A binder to this site on the CATRA-Associated Small Protein domain-containing protein of Allocatelliglobosispora scoriae faces a mixed chemical problem. The surface is largely helical, with acids, amides and histidines lying among aliphatic side chains, so covering its nonpolar patches risks burying polar groups without partners. All structures and binding effects described here, however plausible, were computed and not measured.

Target sequence: MSMFDLVASTRSTLLDLQDWQLTPEQWTRVDSLLTDLDAALSRSDTQALRSTRILLELCGPVRITRIGTEPTIAAPEHILERTNHLVHSLSLPLPPEQPARQEDNGDAGR

Starting nanobody (VHH): EVQLLESGGGLVQPGGSLRLSCAASGRSISDYSMAWFRQAPGKERELVSEISRSGGTRYADSVKGRFTISRDNSKNTLYLQMNSLKPEDTAVYYCNALLIGRGRSGEYWGQGTLVTVSS

A model of the two together, with the target as the first chain:
């Protein structure tokens, strides 16, 4: 998997978190993995990034709680904030389709 | 849903200052995590600074102490104050808005504003 593919895949998984319904215990595990992702990015540790992404994907949606009846909840706000930060930290090599560079007056007069 | 328009770029001498603005329309910027990115010729786009929905700020090491991200809710505008500018700060600067959570997601980019730091 290329670095571009790893970054894109990791961003996609982080964006999917908004749809996850997990128990509070499961969210605690996710929060720990988000800490690991942040550390991997801070050190440019590709191996750790790759490993942690896989573990995070394995925490993904549980359609039915198998043990007991503990309620599931959407992502707590602090997890959403950490997720936004990580998405920003996972820079993509290419921006979306950009305004034409041939326009030299986007900030004309500046 | 949200449109972003950067301004304030231009030519400035080393050691100078510029303030970039990113005017948002469509939605309040308080709903978004906001960021500035930059891309120099031949280099990958990099995160410069971000401000979370709760107001926490973060900076790339290369700009810490020189750049300040802020927002003005009354003008629905994000700012980047750039001081002590260096030639390596030369780049196109992009505003980014990221909404994630509560059954919605989206990432929005401005068109960019060019900053050139040169004698």
């Amino acid at each position: 998997m290329s670095m571009f593919d790893l970054v894109a895949s990791t961003r996609s998984t982080l964006l999917d978190l908004q749809d996850w319904q997990l128990t509070p215990e499961q969210w605690t595990r996710v929060d720990s993995l988000l800490t690991d992702l942040d550390a991997a990015l801070s050190r440019s540790d590709t191996q750790a990034l790759r490993s942690t992404r896989i573990l995070l994907e394995l925490c993904g949606p549980v359609r039915i709680t198998r043990i007991g009846t503990e309620p599931t909840i959407a992502a707590p706000e602090h997890i959403l904030e950490r997720t936004n930060h990580l998405v920003h930290s996972l820079s993509l090599p290419l921006p979306p389709e950009q305004p034409a560079r041939q326009e030299d007056n986007g900030d004309a007069g500046r | 849903e949200v449109q972003l328009l950067e301004s304030g770029g231009g030519l400035v001498q080393p050691g100078g200052s510029l303030r970039l603005s990113c005017a948002a329309s469509g939605r309040s910027i308080s709903d978004y995590s906001m960021a500035w990115f930059r891309q120099a010729p031949g280099k990958e786009r990099e995160l410069v600074s971000e401000i979370s929905r709760s107001g926490g700020t973060r900076y790339a090491d290369s700009v810490k102490g020189r750049f300040t991200i802020s927002r003005d809710n009354s003008k629905n505008t994000l700012y980047l104050q750039m001081n002590s500018l260096k030639p390596e700060d030369t780049a196109v600067y992009y505003c980014n808005a990221l909404l994630i959570g509560r059954g919605r997601s989206g990432e929005y980019w401005g068109q960019g504003t060019l900053v050139t730091v040169s004698s």

Numbering is sequential along each chain and follows no antibody scheme. Substituted residues always belong to the nanobody, and their contact partners to the target. Each variant was made from, and compared with, the working design, meaning the best one so far.

## Variant 1

S54I altered a CDR2 serine hydrogen-bonded to target E81. In CDR3, I100H replaced an isoleucine lying against L15 and N84, and G101F a glycine whose backbone bonded to Q18. The variant was predicted to bind more weakly and had no reliable pose. Losing a hydroxyl and an aliphatic contact may both have contributed.

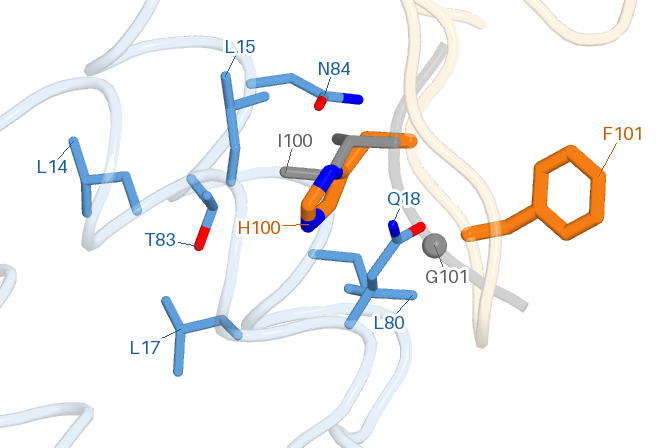
I100H and G101F overlaid on the earlier pose near target L15, Q18 and N84, with old side chains gray, new ones orange and target residues blue. Each close-up shows one of several predicted models, with close polar atoms joined by dashes; the text counts only contacts that most of the models share.

## Variant 2

S28T changed a CDR1 residue without a steady contact, and S52L a CDR2 serine that grazed E81. Predicted binding was essentially unchanged, and neither was kept. L52 packed against E81 in a shifted pose, apparently for little net benefit, while T28 stayed free.

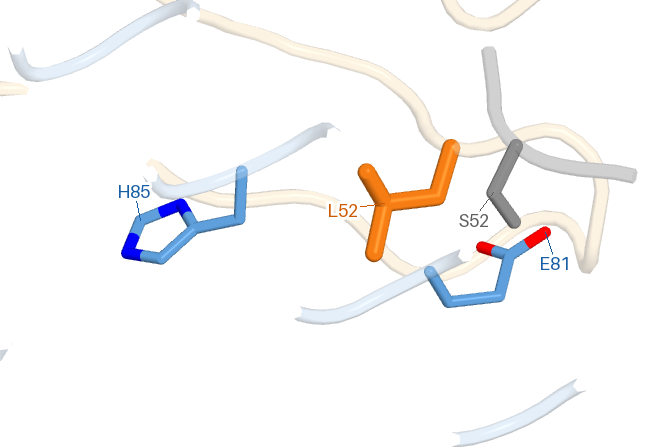
S52L beside target E81 and H85.

## Variant 3

S52L, at the serine grazing E81, was paired with G106A, at a CDR3 glycine lacking stable contacts. This pair was predicted to bind more weakly. No dependable pose emerged, and the contacts offered no explanation.

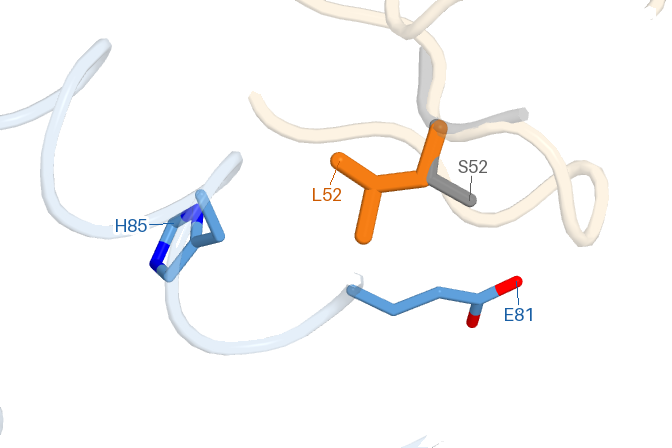
S52L with target E81 and H85.

## Variant 4

R58I removed a CDR2 arginine that lay on H85 and hydrogen-bonded to H85 and S89. R102S removed a CDR3 salt bridge to E77, and G103V enlarged a glycine skimming Q18. The model predicted that the variant would bind more weakly and could not place it confidently. Giving up both arginines' polar contacts was a plausible cause.

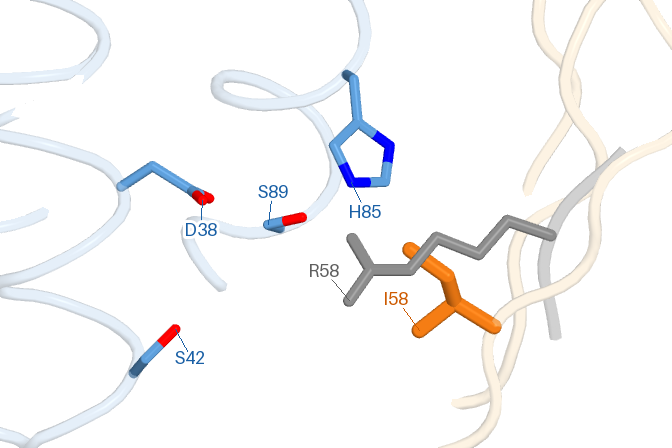
R58I near target H85 and S89.

## Variant 5

S33A changed a CDR1 serine resting on N84, S52L the serine grazing E81, and R58Y the arginine bonded to H85 and S89. The variant was predicted to bind more tightly and became the working design. In a shifted pose, A33 still met N84, L52 packed on E81, Y58 lay against H85 without the former hydrogen bonds, and nanobody R53 gained a salt bridge to E81. More nonpolar cover may have suited this helix, though no single substitution could be credited.

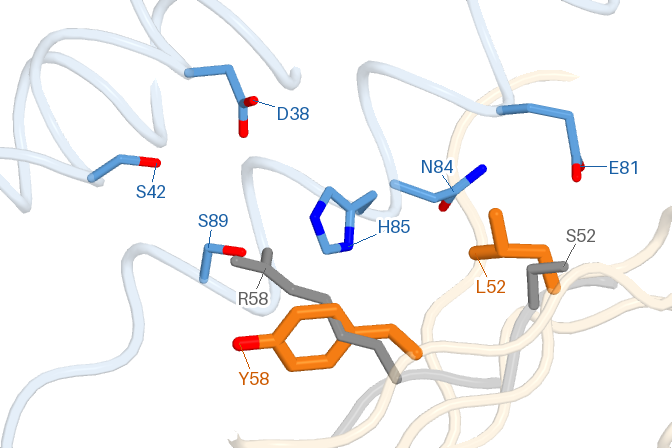
R58Y and S52L near target E81, N84 and H85.

## Variant 6

L52K replaced the leucine on E81. In CDR3, N96L removed a hydrogen bond to H88, and L98K replaced a leucine contacting N84, V87 and H88. The variant was predicted to bind far more weakly, with no credible pose. Burying a charge at 98 and withdrawing a polar partner from H88 were likely liabilities.

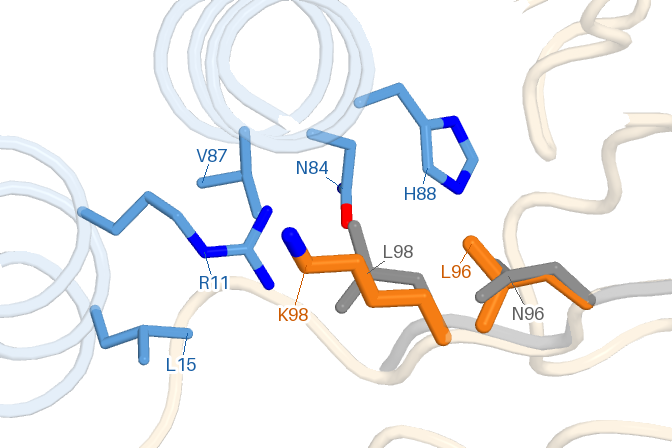
L98K and N96L overlaid on the earlier pose near target N84, V87 and H88.

## Variant 7

S54R and S105E replaced serines hydrogen-bonded to E81 and, from CDR3, to Q18. Together they were predicted to bind much more weakly, and the pose was unresolved. Although arginine complements glutamate in charge, these close contacts may have required short side chains.

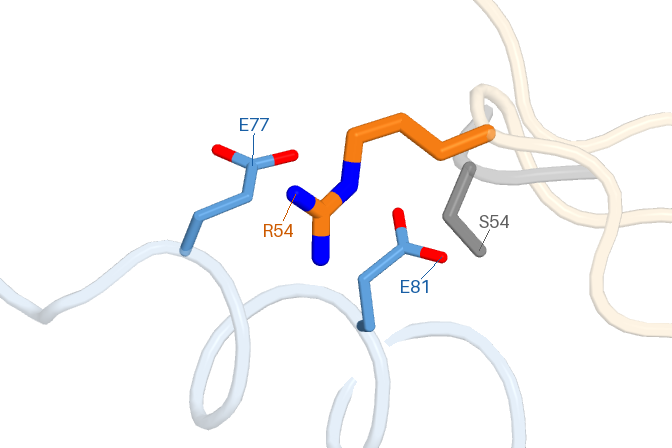
S54R overlaid on the earlier pose near target E77 and E81.

## Variant 8

L98M altered the leucine on N84, V87 and H88, and S105R the serine bonded to Q18. The variant was predicted to bind more weakly. M98 retained all three partners, but R105 found none. The pose moved, separating nanobody I100 from L15 and T83 and breaking the bridge from R53 to E81. Losing the Q18 bond may have loosened CDR3.

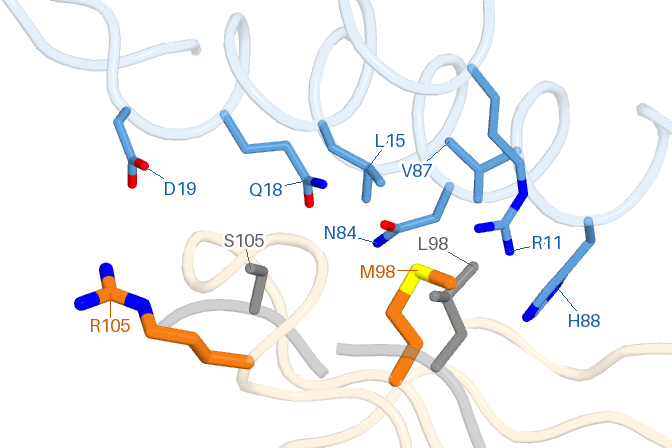
L98M and S105R near target Q18, N84, V87 and H88.

## Variant 9

A33Y enlarged the alanine against N84, while N96T shortened the asparagine bonded to H88. The pair was expected to bind far more weakly and yielded no trustworthy pose. Tyrosine may have crowded the helix, and threonine may have fallen short of H88.

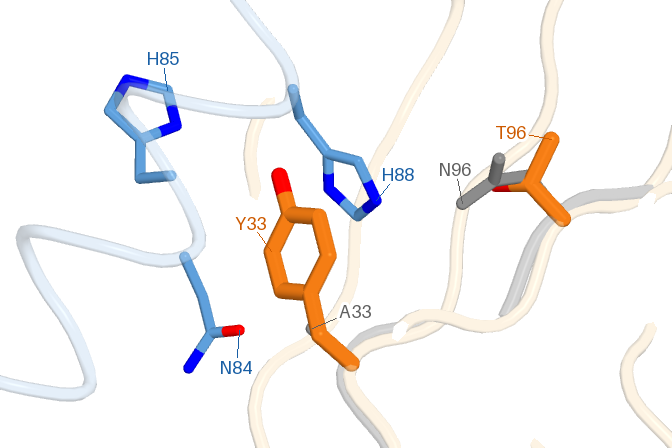
A33Y and N96T overlaid on the earlier pose near target N84, H85 and H88.

## Variant 10

L98A trimmed the leucine covering N84, V87 and H88, and E107D shortened a CDR3 glutamate salt-bridged to R11. This variant was predicted to bind much more weakly. Its placement was uncertain, perhaps because alanine left a cavity and aspartate lacked reach.

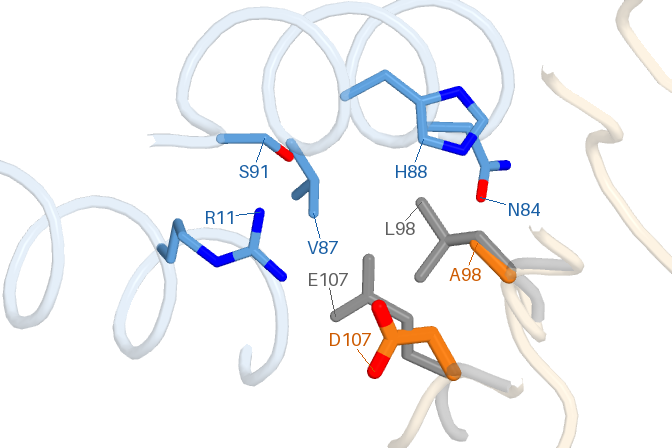
L98A and E107D overlaid on the earlier pose near target R11, V87 and H88.

## Variant 11

A35N changed a CDR1 alanine against H88, E50G removed a CDR2 glutamate that packed on and hydrogen-bonded to H85 and H88, and G101P altered the glycine bonded to Q18. The combination was predicted to bind far more weakly, without a convincing pose. Both histidines probably lost a partner, and proline, lacking an amide hydrogen, may have disturbed the loop.

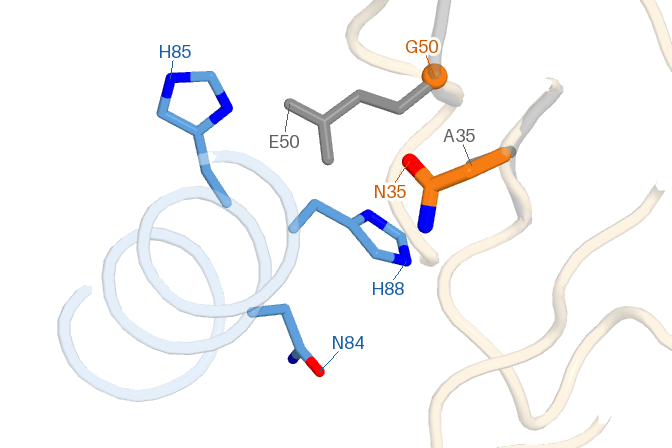
E50G and A35N overlaid on the earlier pose near target H85 and H88.

## Variant 12

A33L, G103N and S105T enlarged, respectively, the alanine on N84, the glycine skimming Q18 and the serine bonded to Q18. The model predicted that the variant would bind much more weakly and settled on no pose. These positions may have had little spare room.

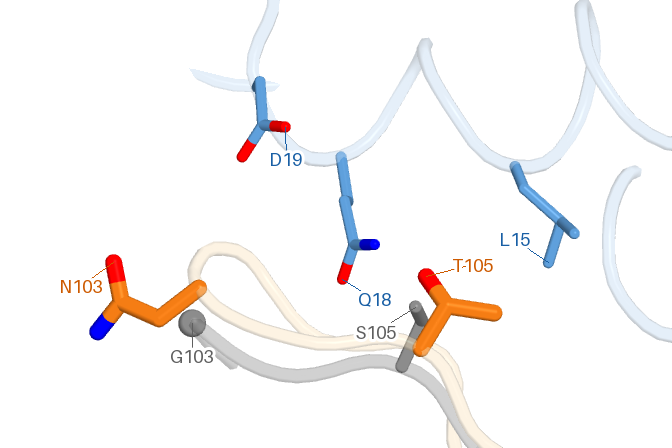
S105T and G103N overlaid on the earlier pose near target L15, Q18 and D19.

## Variant 13

R104E reversed the charge of a CDR3 residue that now only brushed Q18, and G106A added a methyl where there was no steady contact. The variant was predicted to bind more tightly, and both were carried forward. Neither gained a contact, but nanobody R102 now packed on A74 and L80. The benefit was possibly indirect, through loop shape, and alanine had not sufficed in variant 3.

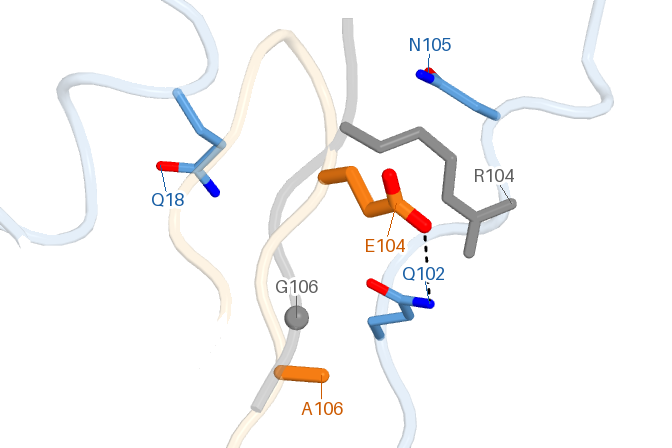
R104E and G106A near target Q18, Q102 and N105.

## Variant 14

Y58K replaced the tyrosine on H85, and G101R a glycine now just touching Q18 and L80. The pair was predicted to bind far more weakly. Both positions kept those contacts, but the pose shifted and nanobody R102 lost E77 and L80. A second arginine next door may have displaced it.

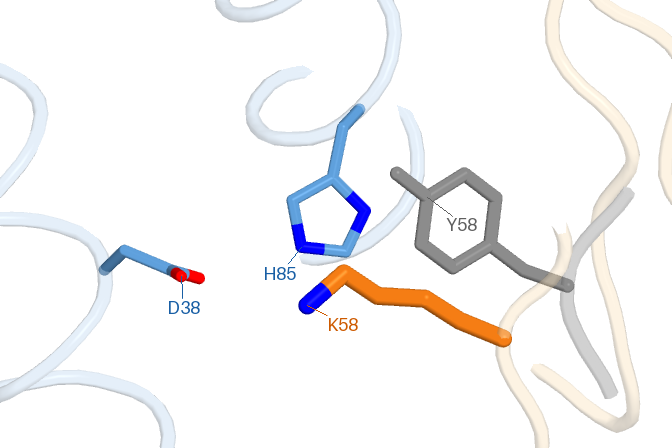
Y58K near target D38 and H85.

## Variant 15

G101A added a methyl to the glycine near Q18 and L80, and E104D shortened the glutamate brushing Q18. The variant was predicted to bind more weakly. A101 remained marginal and the D104 backbone bonded to Q18, yet nanobody R102 again lost E77 and L80, and framework R45 lost a hydrogen bond to the target L94 backbone. The loop may have depended on glycine's flexibility at 101.

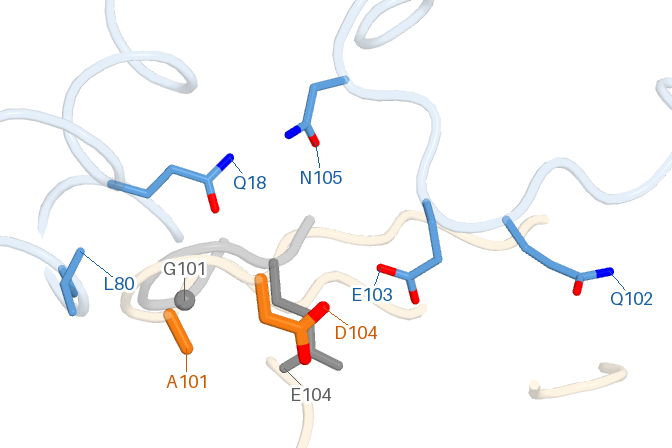
E104D and G101A near target Q18 and L80.

## Variant 16

A33K changed the alanine on N84. I100L altered an isoleucine packed against L15, T83, N84 and V87, with a backbone bond to N84. R102S removed an arginine that lay on A74 and L80, bonded to the A75 backbone and paired with E77. The variant was predicted to bind much more weakly and could not be placed reliably. Crowding at 33 and loss of the arginine were plausible causes.

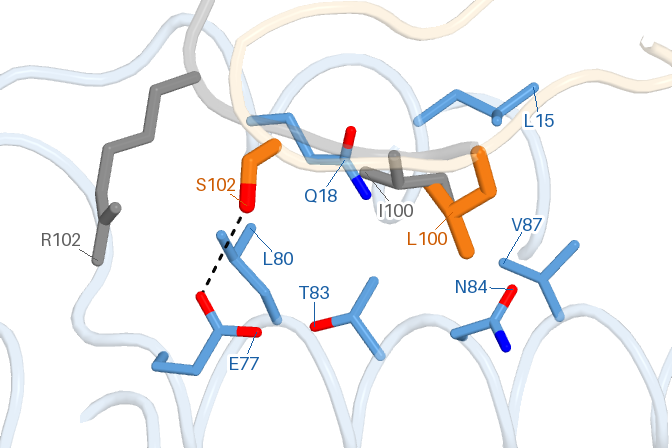
I100L and R102S near target L15, E77, L80 and N84.

## Variant 17

D31E and Y32F were conservative CDR1 substitutions at residues with no steady target contact. The pair was predicted to bind more tightly and entered the working design. Neither new side chain engaged the target, so the contacts left the gain unexplained.

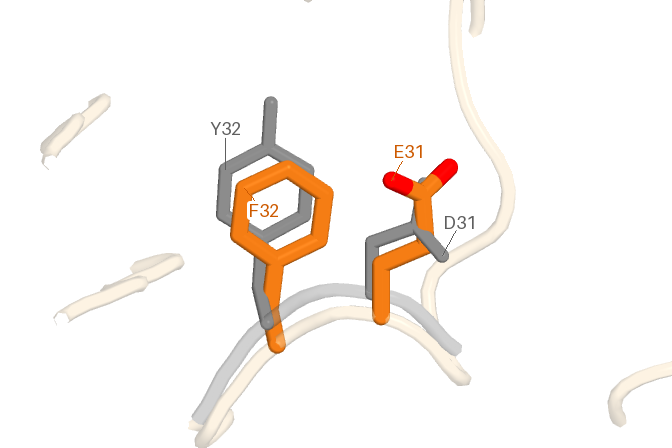
D31E and Y32F, with no target residue close enough to be drawn.

## Variant 18

R102M replaced the arginine contacting A74, A75, E77 and L80, and G103Y a glycine now bonded backbone to backbone with Q18. The variant was predicted to bind more weakly. In a shifted pose, M102 kept only A74, and Y103 merely grazed Q18. Methionine presumably mimicked arginine's aliphatic stem but could not replace its charged tip.

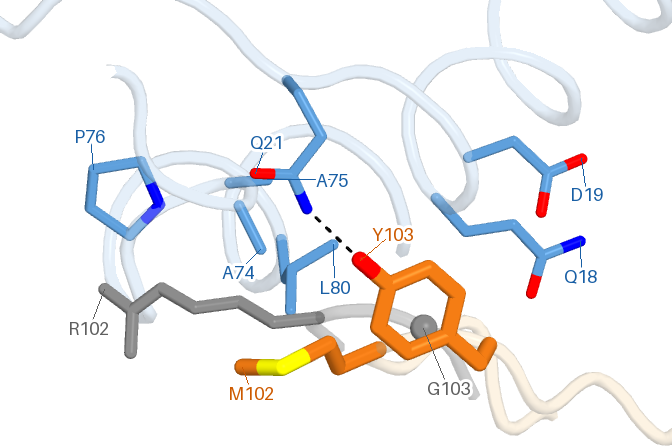
R102M and G103Y near target Q18, A74, A75 and L80.

## Variant 19

R53F removed a CDR2 salt bridge to E77, I100T changed the isoleucine on L15, T83, N84 and V87, and E104Y replaced a glutamate whose backbone now bonded to Q18. The variant was predicted to bind far more weakly. The pose moved, leaving F53 against E77 and E81, T100 on N84 alone and Y104 scarcely reaching Q18. Nanobody L52 lost H85, and R102 lost A74 and A75. An uncharged ring among acids and reduced nonpolar packing probably both mattered.

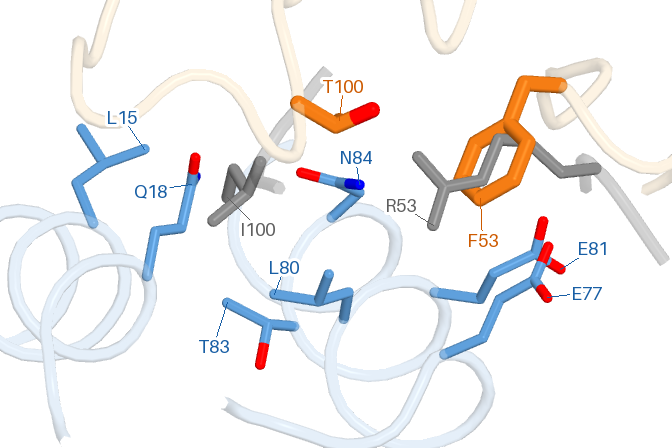
I100T and R53F near target L15, E77, E81 and N84.

## The final design

The best design was variant 17, carrying D31E, Y32F, S33A, S52L, R58Y, R104E and G106A. It was predicted to bind far more tightly than the starting nanobody, with a confidently modelled interface.

Final sequence: EVQLLESGGGLVQPGGSLRLSCAASGRSISEFAMAWFRQAPGKERELVSEILRSGGTYYADSVKGRFTISRDNSKNTLYLQMNSLKPEDTAVYYCNALLIGRGESAEYWGQGTLVTVSS

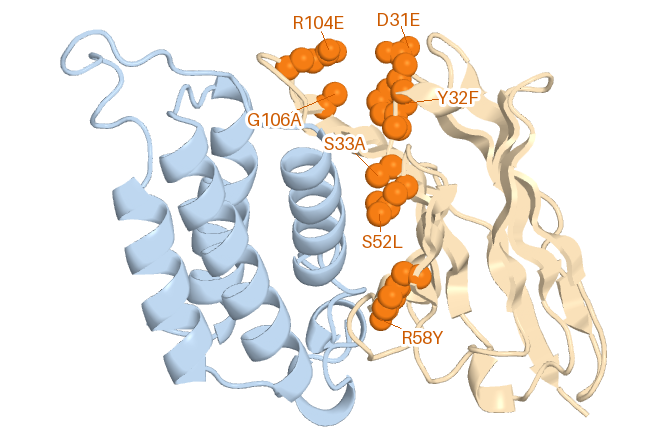
The final complex, with the target pale blue, the nanobody pale orange and side chains differing from the start as orange spheres.

## What the predictions favored

Because substitutions came in groups, preferences at single positions remained inferences. Around target H85 and H88, the predictions favored polar partners at nanobody E50 and N96, enclosed by A35, L52, Y58 and framework F37 and L47. They favored branched aliphatic side chains, L98 and I100, over the patch formed by target L15, T83, N84 and V87, with a small residue at 33 facing N84.

The target's charges were met by nanobody R53 and R102 at E77, a short hydroxyl from S54 at E81, and E107 at R11. Target Q18 was held by the backbone of nanobody residues 103 to 105 and the S105 hydroxyl.

The predictions disfavored variants that added bulk at 33, 54 or 105, replaced the glycines at 101 or 103, shrank or charged the aliphatic pair, removed partners from H88, or disrupted the arginines' hold on E77.